The target is a VapC family toxin of a type II toxin-antitoxin system from Algoriphagus.

Target sequence: MRIFFDVNTILDFFLERSPNQSVVNSLFEKLDQGKITGFITISVIQTCSYYLAQAKGTQVTKEIVGIICRKFQLIEGTKMDVMSAVESSHDDIEDAIHFFTCLSNGIQ

Starting nanobody, numbered sequentially along the chain like the target: QVQLQESGGGLVQAGGSLRLSCAASGSISSNDLAGWYRQAPGKQREFVAISYAVLSDYAGSVKGRFTISRDNAKNTVYLQMNSLEPEDTAVYYCNVHKDGQEYWGQGTQVTVSA

The two are predicted to dock like this:
Amino acid sequence: MRIFFDVNTILDFFLERSPNQSVVNSLFEKLDQGKITGFITISVIQTCSYYLAQAKGTQVTKEIVGIICRKFQLIEGTKMDVMSAVESSHDDIEDAIHFFTCLSNGIQ
Amino acid sequence: QVQLQESGGGLVQAGGSLRLSCAASGSISSNDLAGWYRQAPGKQREFVAISYAVLSDYAGSVKGRFTISRDNAKNTVYLQMNSLEPEDTAVYYCNVHKDGQEYWGQGTQVTVSA
Repeated sequence: MRIFFDVNTILDFFLERSPNQSVVNSLFEKLDQGKITGFITISVIQTCSYYLAQAKGTQVTKEIVGIICRKFQLIEGTKMDVMSAVESSHDDIEDAIHFFTCLSNGIQ
Repeated sequence: QVQLQESGGGLVQAGGSLRLSCAASGSISSNDLAGWYRQAPGKQREFVAISYAVLSDYAGSVKGRFTISRDNAKNTVYLQMNSLEPEDTAVYYCNVHKDGQEYWGQGTQVTVSA
């Protein structure tokens, strides 16, 4: 199973902030076991790093980012993905960019 | 304050196995980073394995041969080392991050003979 992970999913796991924390924890367990393939962008890593550093300090955040980079596959968007998002009727341009980036990388 | 004590090191022939233990004097939770590092003579300390909650990760040179695990009820972190090679010879250190503080054990010697 091929799943894109957004900022909120990553932060929900590491900061234990979800009303459905057991579901989030189960998702990460499947990732660790290789039962799912997780995809992430550099922008998600950058945003997560900012919030993790505020919550857990810089040293722990570097270790967590290292784990993220080794456990996830990185995908990148292109100019065409951004323009597809702009031309779409999606209300949230950030979500639209992630959506088209995922499509161009063959993810759900 | 947490004190860490490694054990289980020793002399083993290439292809053999060892299991290292790291006992903590205080409680450790799944959200405390725990890991193993090693240092060979004349070299810098290098990353071996790390555990955070359900996640684990490894240095490329040991992936598939070493397994980190933990028993939080016993406040203990383990490193199972299989298919040992002479290049694995080093002092192995346990490391824990808890409550904004970093703790290290004194190390246990692992020597792998050809």

All structures here are computed rather than measured, so read every effect on binding as a prediction.

The first mutant swaps Y to R at position 52, in CDR2, and is a far poorer predicted binder. In the template, the best design so far, Y52 rests against target F14 and hydrogen-bonds to target K56. With arginine, no reliable complex emerges. The likely cause is the loss of the aromatic ring, together with a positive charge placed beside a lysine.

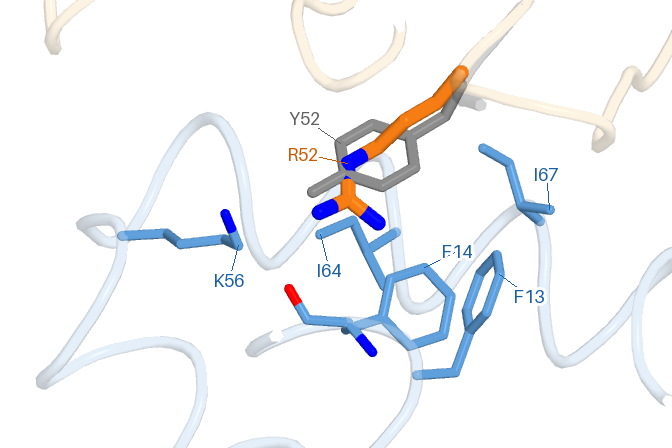
Y to R at position 52, laid onto the template's pose near target F13, F14 and K56, with the old side chain gray, the new one orange and target residues blue. Each close-up shows one of several predicted models, with close polar atoms joined by dashes; only those that persist from model to model count as bonds in the text.

Swapping G to E at position 100, in CDR3, leaves predicted affinity essentially unchanged. The glycine has no stable partner, whereas the glutamate lies against target K56. Elsewhere, binder Y37 loses its hydrogen bond to target E63, which may offset the new contact. The template keeps G100.

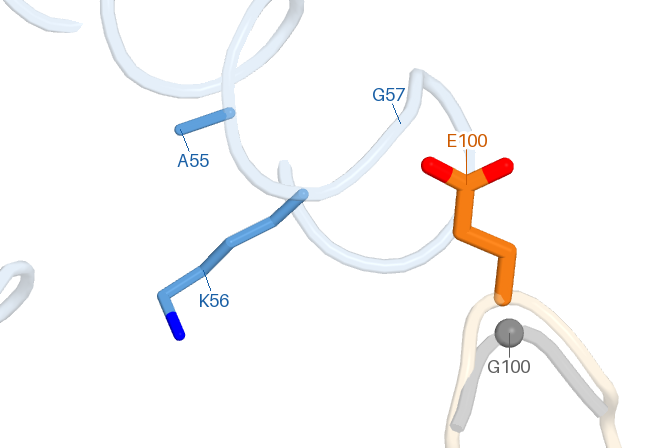
G to E at position 100, with target A55, K56 and G57.

L to Y at position 55, in CDR2, is expected to reduce affinity sharply. The leucine sits among target F13, F14, F28 and D32, a largely aromatic patch with an acidic edge. The tyrosine mutant has no dependable binding mode, so the cause is uncertain, though its ring and hydroxyl may be awkwardly oriented for this site.

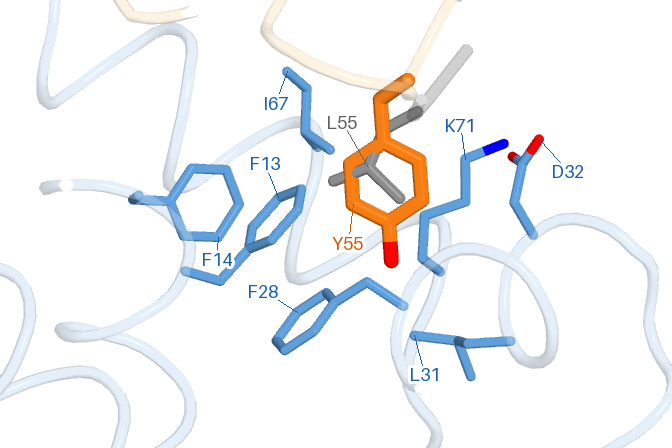
L to Y at position 55, with target F13, F14, F28 and D32.

Changing Y to V at position 58, also in CDR2, has no appreciable predicted effect. Both side chains only graze target R70, so the ring seems to contribute little. The template stays as it is.

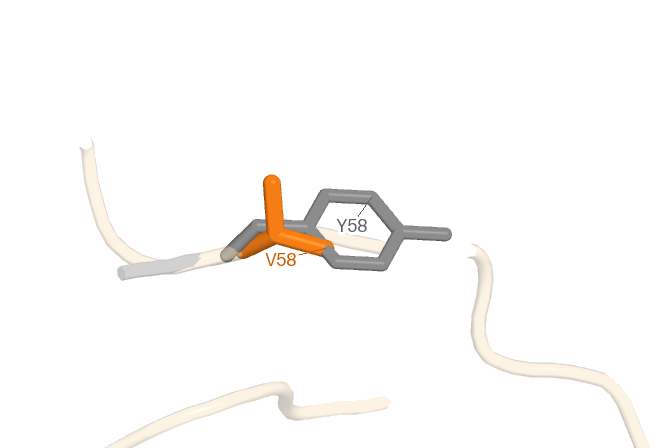
Y to V at position 58, with no target residue near enough to draw.

A large predicted loss follows the swap of L to Y at position 33, in CDR1. The leucine nestles against V60 and E63 on a target helix, and with tyrosine the nanobody finds no convincing placement. A flexible aliphatic side chain probably fits this surface better than a long, rigid ring.

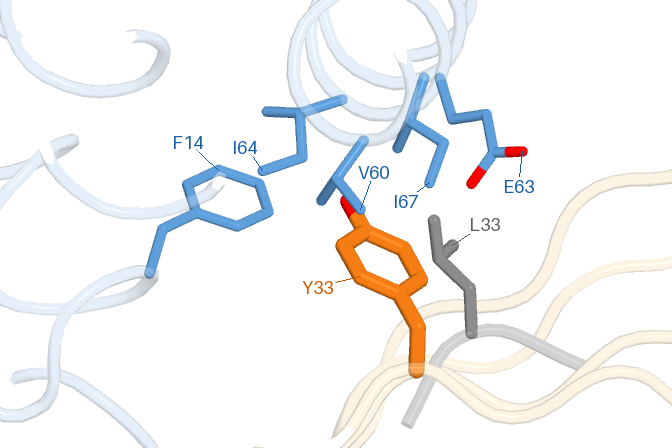
L to Y at position 33, with target V60, E63, I64 and I67.

The mutant with A to W at position 53, in CDR2, is predicted to bind about as well as the template. Alanine only brushes target F13, while tryptophan lies against both F13 and E16. There is evidently room for a large ring, but the added contact brings no clear benefit, and the swap is not kept.

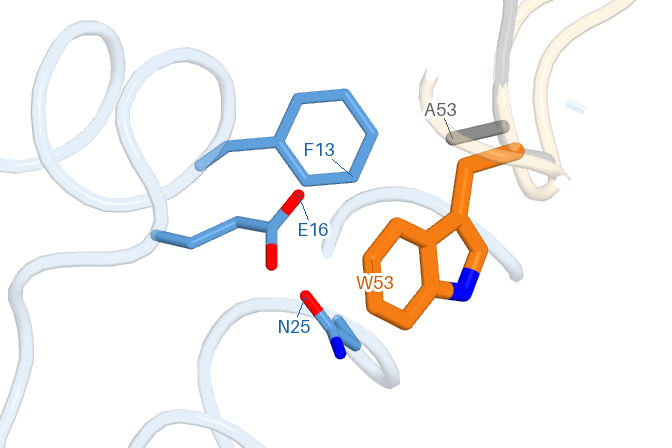
A to W at position 53, with target F13, E16 and N25.

L to T at position 55 is predicted to boost binding. Threonine gives up the leucine's packing with target F14 and F28, but still touches F13, now meets K71, and hydrogen-bonds to both D32 and K71. Its neighbor, binder V54, shifts from target F28 to N25. A small side chain with both a methyl and a hydroxyl appears to suit this boundary between aromatic and charged residues. The mutant becomes the template.

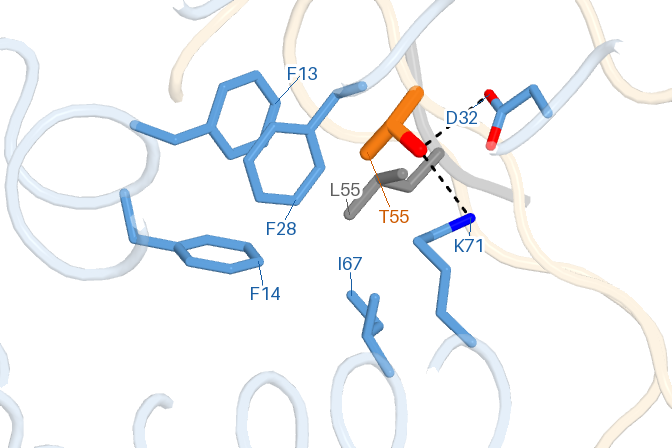
L to T at position 55, with target F13, F14, F28, D32 and K71.

Three swaps together, L to F at position 33, S to D at position 56 and E to Y at position 102, are expected to reduce affinity greatly. In the template, binder L33 touches target V60, the backbone of S56 hydrogen-bonds to target D32 and K71, and E102 of CDR3 sits near the like-charged target E63. The mutant yields no trustworthy complex. Another ring at position 33 is suspect, as is an aspartate near target D32, but their effects cannot be separated.

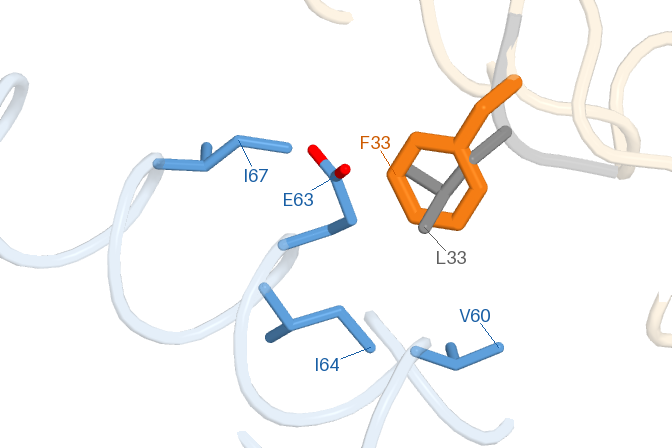
L to F at position 33, with target V60, E63, I64 and I67.

I to Y at position 50, in CDR2, gives a much poorer predicted binder. Isoleucine contacts target E63 and I67. Tyrosine keeps I67 but leaves E63 and hydrogen-bonds to target K71, while binder H97 also loses touch with E63. Binder S30 gains a hydrogen bond to target E16, and N31 and Y52 gain contacts with target K56. Weaker engagement of E63 may matter, but the contacts do not fully explain so large a drop.

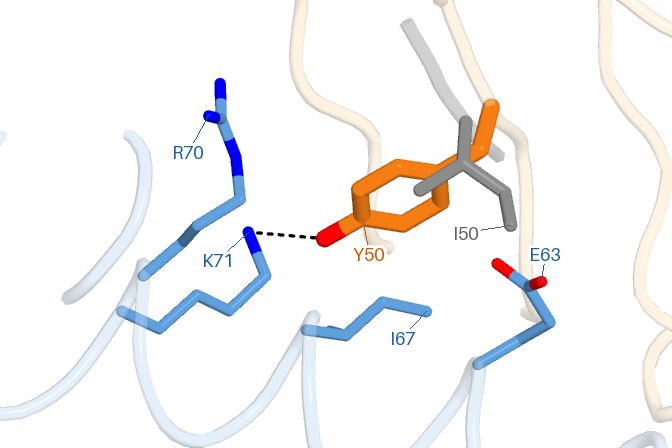
I to Y at position 50, with target E63, I67, R70 and K71.

Predicted binding holds steady when Q is swapped to K at position 101, in CDR3. Neither residue makes a lasting contact with the target, so the added charge has no obvious partner. The template retains Q101.

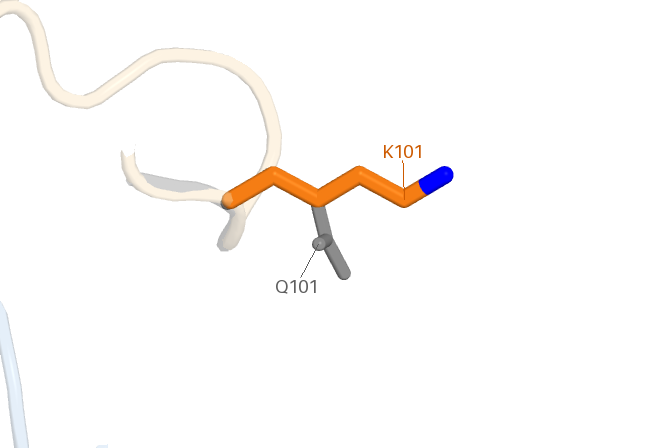
Q to K at position 101, with no target residue within drawing range.

Combining I to Y at position 50, S to T at position 56 and G to K at position 100 yields a predicted gain. This time Y50 lies against both target E63 and I67, and hydrogen-bonds to E63. T56 preserves the backbone bonds to target D32 and K71, and K100 reaches target K56 and G57. Binder S30 bonds to target E16, and N31 and Y52 to target K56, while Y52 loses contact with target F13 and H97 with target E63.

Since Y50 alone is a large predicted loss, its value seems to depend on its companions, perhaps because they favor an arrangement in which its hydroxyl finds E63. No single swap can take the credit, and all three enter the template.

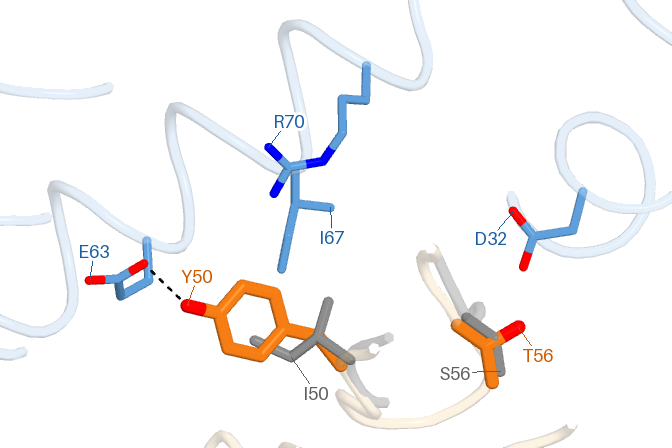
I to Y at position 50 and S to T at position 56, with target D32, E63, I67 and R70.

T to R at position 56 makes little difference to predicted affinity. The hydrogen bonds to target D32 and K71 come from the backbone, which explains how serine, threonine and arginine can all supply them. In CDR1, the bond to target E16 passes from binder S30 to N31. T56 remains in the template.

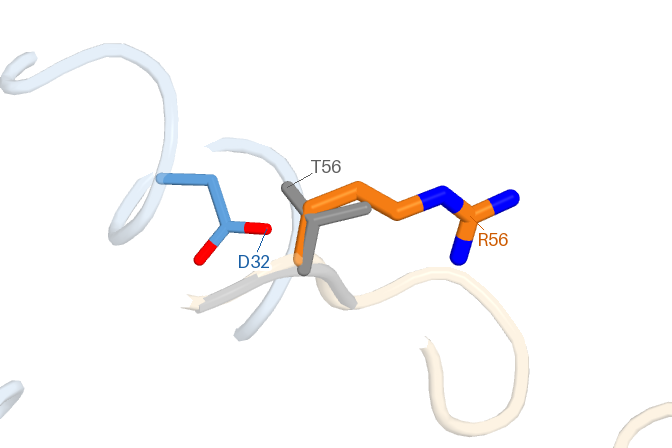
T to R at position 56, with target D32.

The swap of S to K at position 29, in CDR1, is expected to enhance affinity. Neither residue touches the target consistently, but binder N31 gains a hydrogen bond to target E16, and Y52 gains contact with target I64. The effect is presumably indirect, perhaps through the shape of the loop, and the contacts do not settle the mechanism. K29 is carried forward.

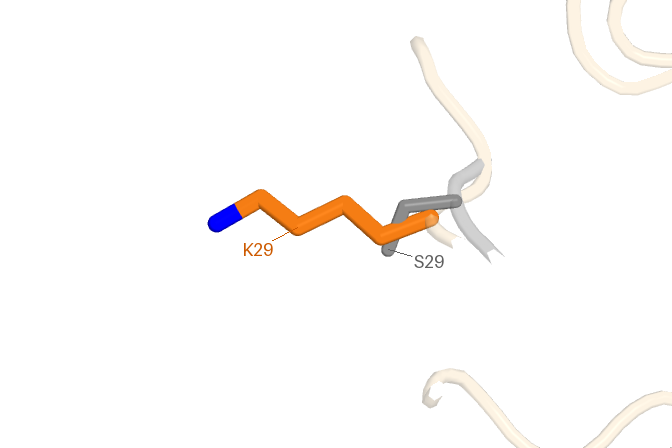
S to K at position 29, with no target residue close enough to show.

A mutant with Y to I at position 50, T to L at position 55 and E to Q at position 102 is predicted to diminish binding. I50 touches target I67 but lacks the tyrosine's hold on E63. L55 returns to target F14 and F28 at the cost of the hydrogen bonds to D32 and K71. Position 102 merely skims target Q59 either way. Among other shifts, binder N31 loses its bond to target E16. The result is consistent with polar contacts at positions 50 and 55 being valuable, though it isolates neither, and the template stands.

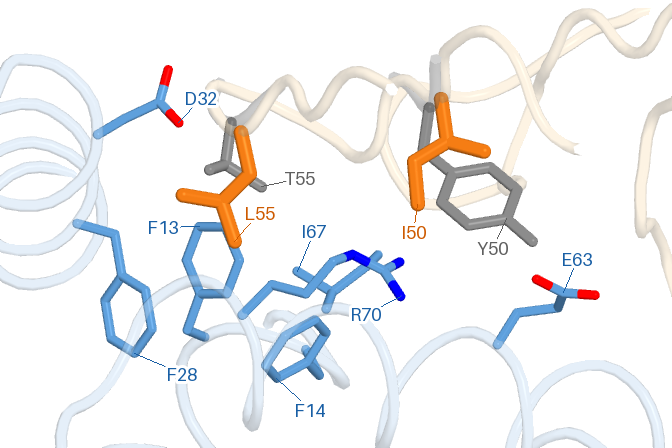
T to L at position 55 and Y to I at position 50, with target F13, F14, F28, D32, E63 and I67.

N to F at position 31, in CDR1, produces a steep predicted loss. The asparagine touches and hydrogen-bonds to target E16, and its backbone bonds to target K56. Phenylalanine keeps none of this. Binder S30 also loses E16, Y52 loses its packing with target K56, and E102 approaches the like-charged target E63. A new salt bridge from binder D32 to target K56 does not compensate. The bulky, nonpolar ring probably displaces the loop from this charged patch.

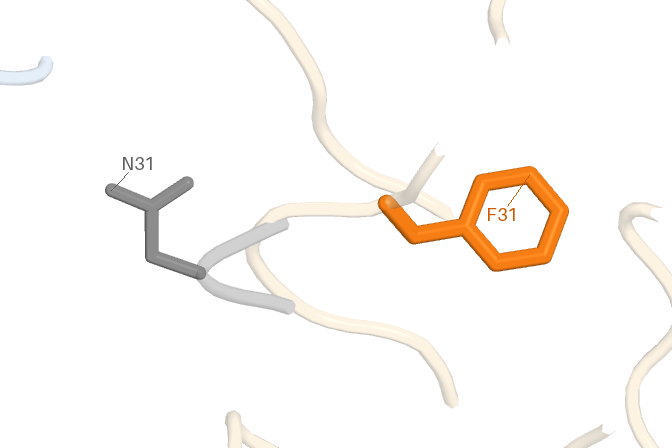
N to F at position 31, with the old binder laid onto the new pose and no target residue near enough to draw.

With N to S at position 31, the predicted affinity is about that of the template. Serine drops the contacts with target E16 but keeps the backbone bond to target K56. Binder E102 gains packing and a hydrogen bond with target Q59, while Y52 loses target I64. Set beside the phenylalanine mutant, this suggests that a small polar residue preserving the backbone bond matters more than the asparagine amide itself. N31 stays.

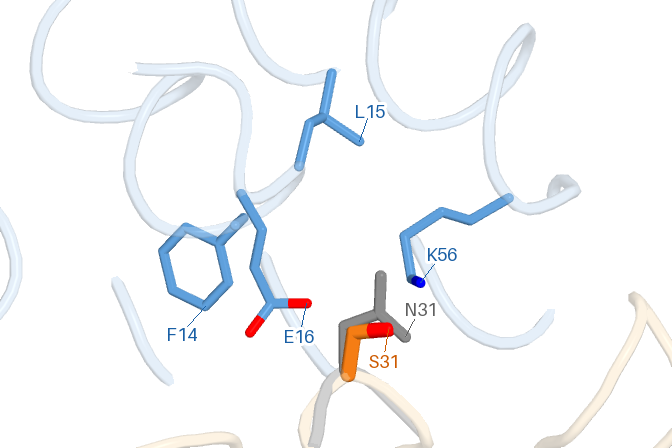
N to S at position 31, with target F14, L15, E16 and K56.

Swapping Y to F at position 52, D to S at position 57 and K to R at position 100 is expected to reduce affinity severely. In the template, Y52 lies among target F14, K56 and I64, hydrogen-bonding to K56 and the backbone of F14. Binder D57 touches target I67 and forms a salt bridge with R70, and K100 rests on target K56 and G57. The mutant has no well-defined complex. Removing the tyrosine hydroxyl or the aspartate charge could be responsible, and a role for R100 cannot be excluded.

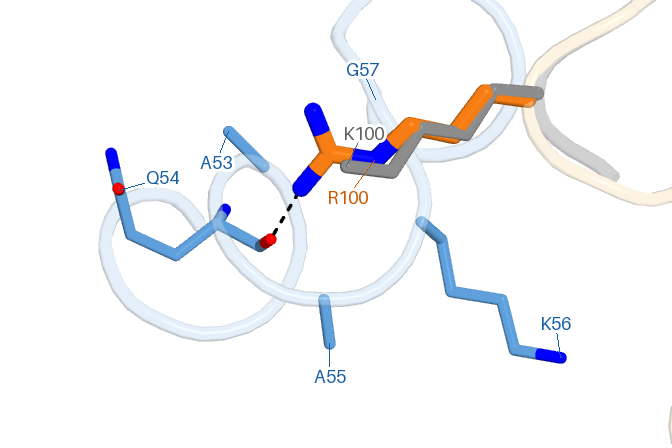
K to R at position 100, with target Q54, A55, K56 and G57.

T to W at position 55 gives a poorer predicted binder. Tryptophan spreads over target F13, F14, F28, L31, D32, I67 and K71, and hydrogen-bonds to the backbone of F28, so the site can admit a large ring. However, the threonine's bonds to D32 and K71 disappear. So do the bonds from binder N31 to target E16 and from Y37 to target E63, along with the contact of F47 with target R70. Filling this site seems to pull the rest of the interface out of register, and T55 is retained.

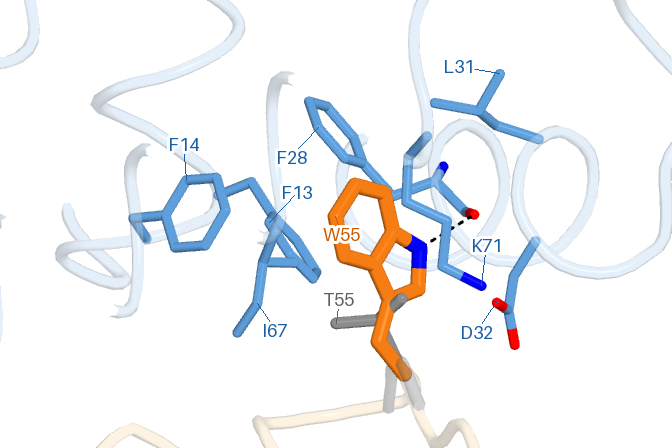
T to W at position 55, with target F13, F14, F28, L31, D32, I67 and K71.

The combination of L to G at position 33, Y to F at position 50 and T to P at position 55 is predicted to diminish binding drastically. Glycine removes the side chain that meets target V60 and E63, phenylalanine lacks the hydroxyl for E63, and proline has no hydroxyl for target D32 and K71 and constrains the backbone. No credible complex results, and any of the swaps could contribute.

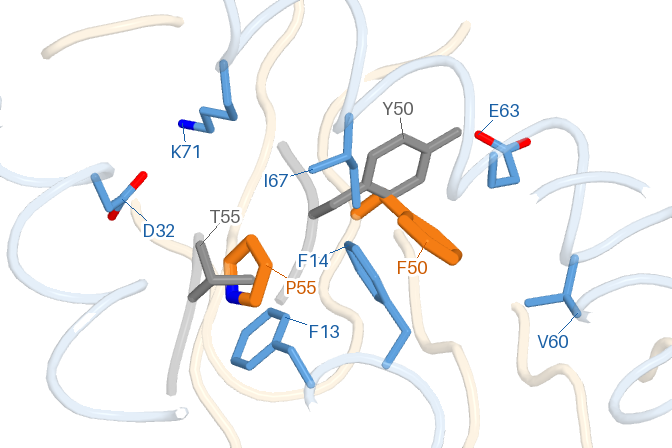
T to P at position 55 and Y to F at position 50, with target F13, D32, E63, I67 and K71.

The best design overall is the template carrying S to K at position 29, I to Y at position 50, L to T at position 55, S to T at position 56 and G to K at position 100. It is a far better predicted binder than the starting nanobody, and its interface is modeled with confidence.

Final sequence: QVQLQESGGGLVQAGGSLRLSCAASGSIKSNDLAGWYRQAPGKQREFVAYSYAVTTDYAGSVKGRFTISRDNAKNTVYLQMNSLEPEDTAVYYCNVHKDKQEYWGQGTQVTVSA

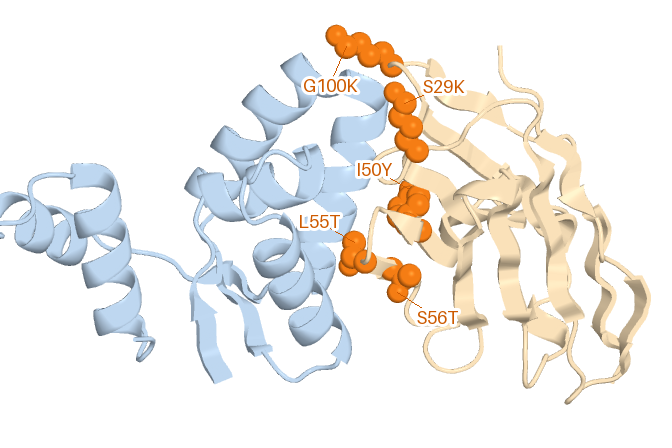
The whole final complex, with the target pale blue, the binder pale orange and the side chains that differ from the start as orange spheres.

Against this target, the predictions favor an interface centered on CDR2, with side chains that both pack and hydrogen-bond. Position 52 favors tyrosine, set among target F14, K56 and I64. Position 55 favors a small hydroxyl-bearing residue that links target D32 and K71, with position 56 adding backbone bonds. Tyrosine at position 50 engages target E63 and I67, but is favored only in the company of T56 and K100. The aspartate at position 57 pairs with target R70 and is worth keeping, although it is never changed alone.

Around this core, the predictions favor leucine at position 33 against target V60 and E63, and a small polar residue at position 31 near target E16 and K56. Lysine at position 29 appears to help indirectly. Framework Y37 and F47 meet target E63 and R70, and H97 of CDR3 meets target Q59 and V60, though none of these is varied. Positions 53, 58 and 101 tolerate the swaps tried.

The modeled results argue against aromatic rings at positions 31, 33 and 55, arginine at position 52, and swaps that strip polar groups from the core. Extra contact alone is no guide: a larger side chain can touch more of this target and still give a poorer predicted binder.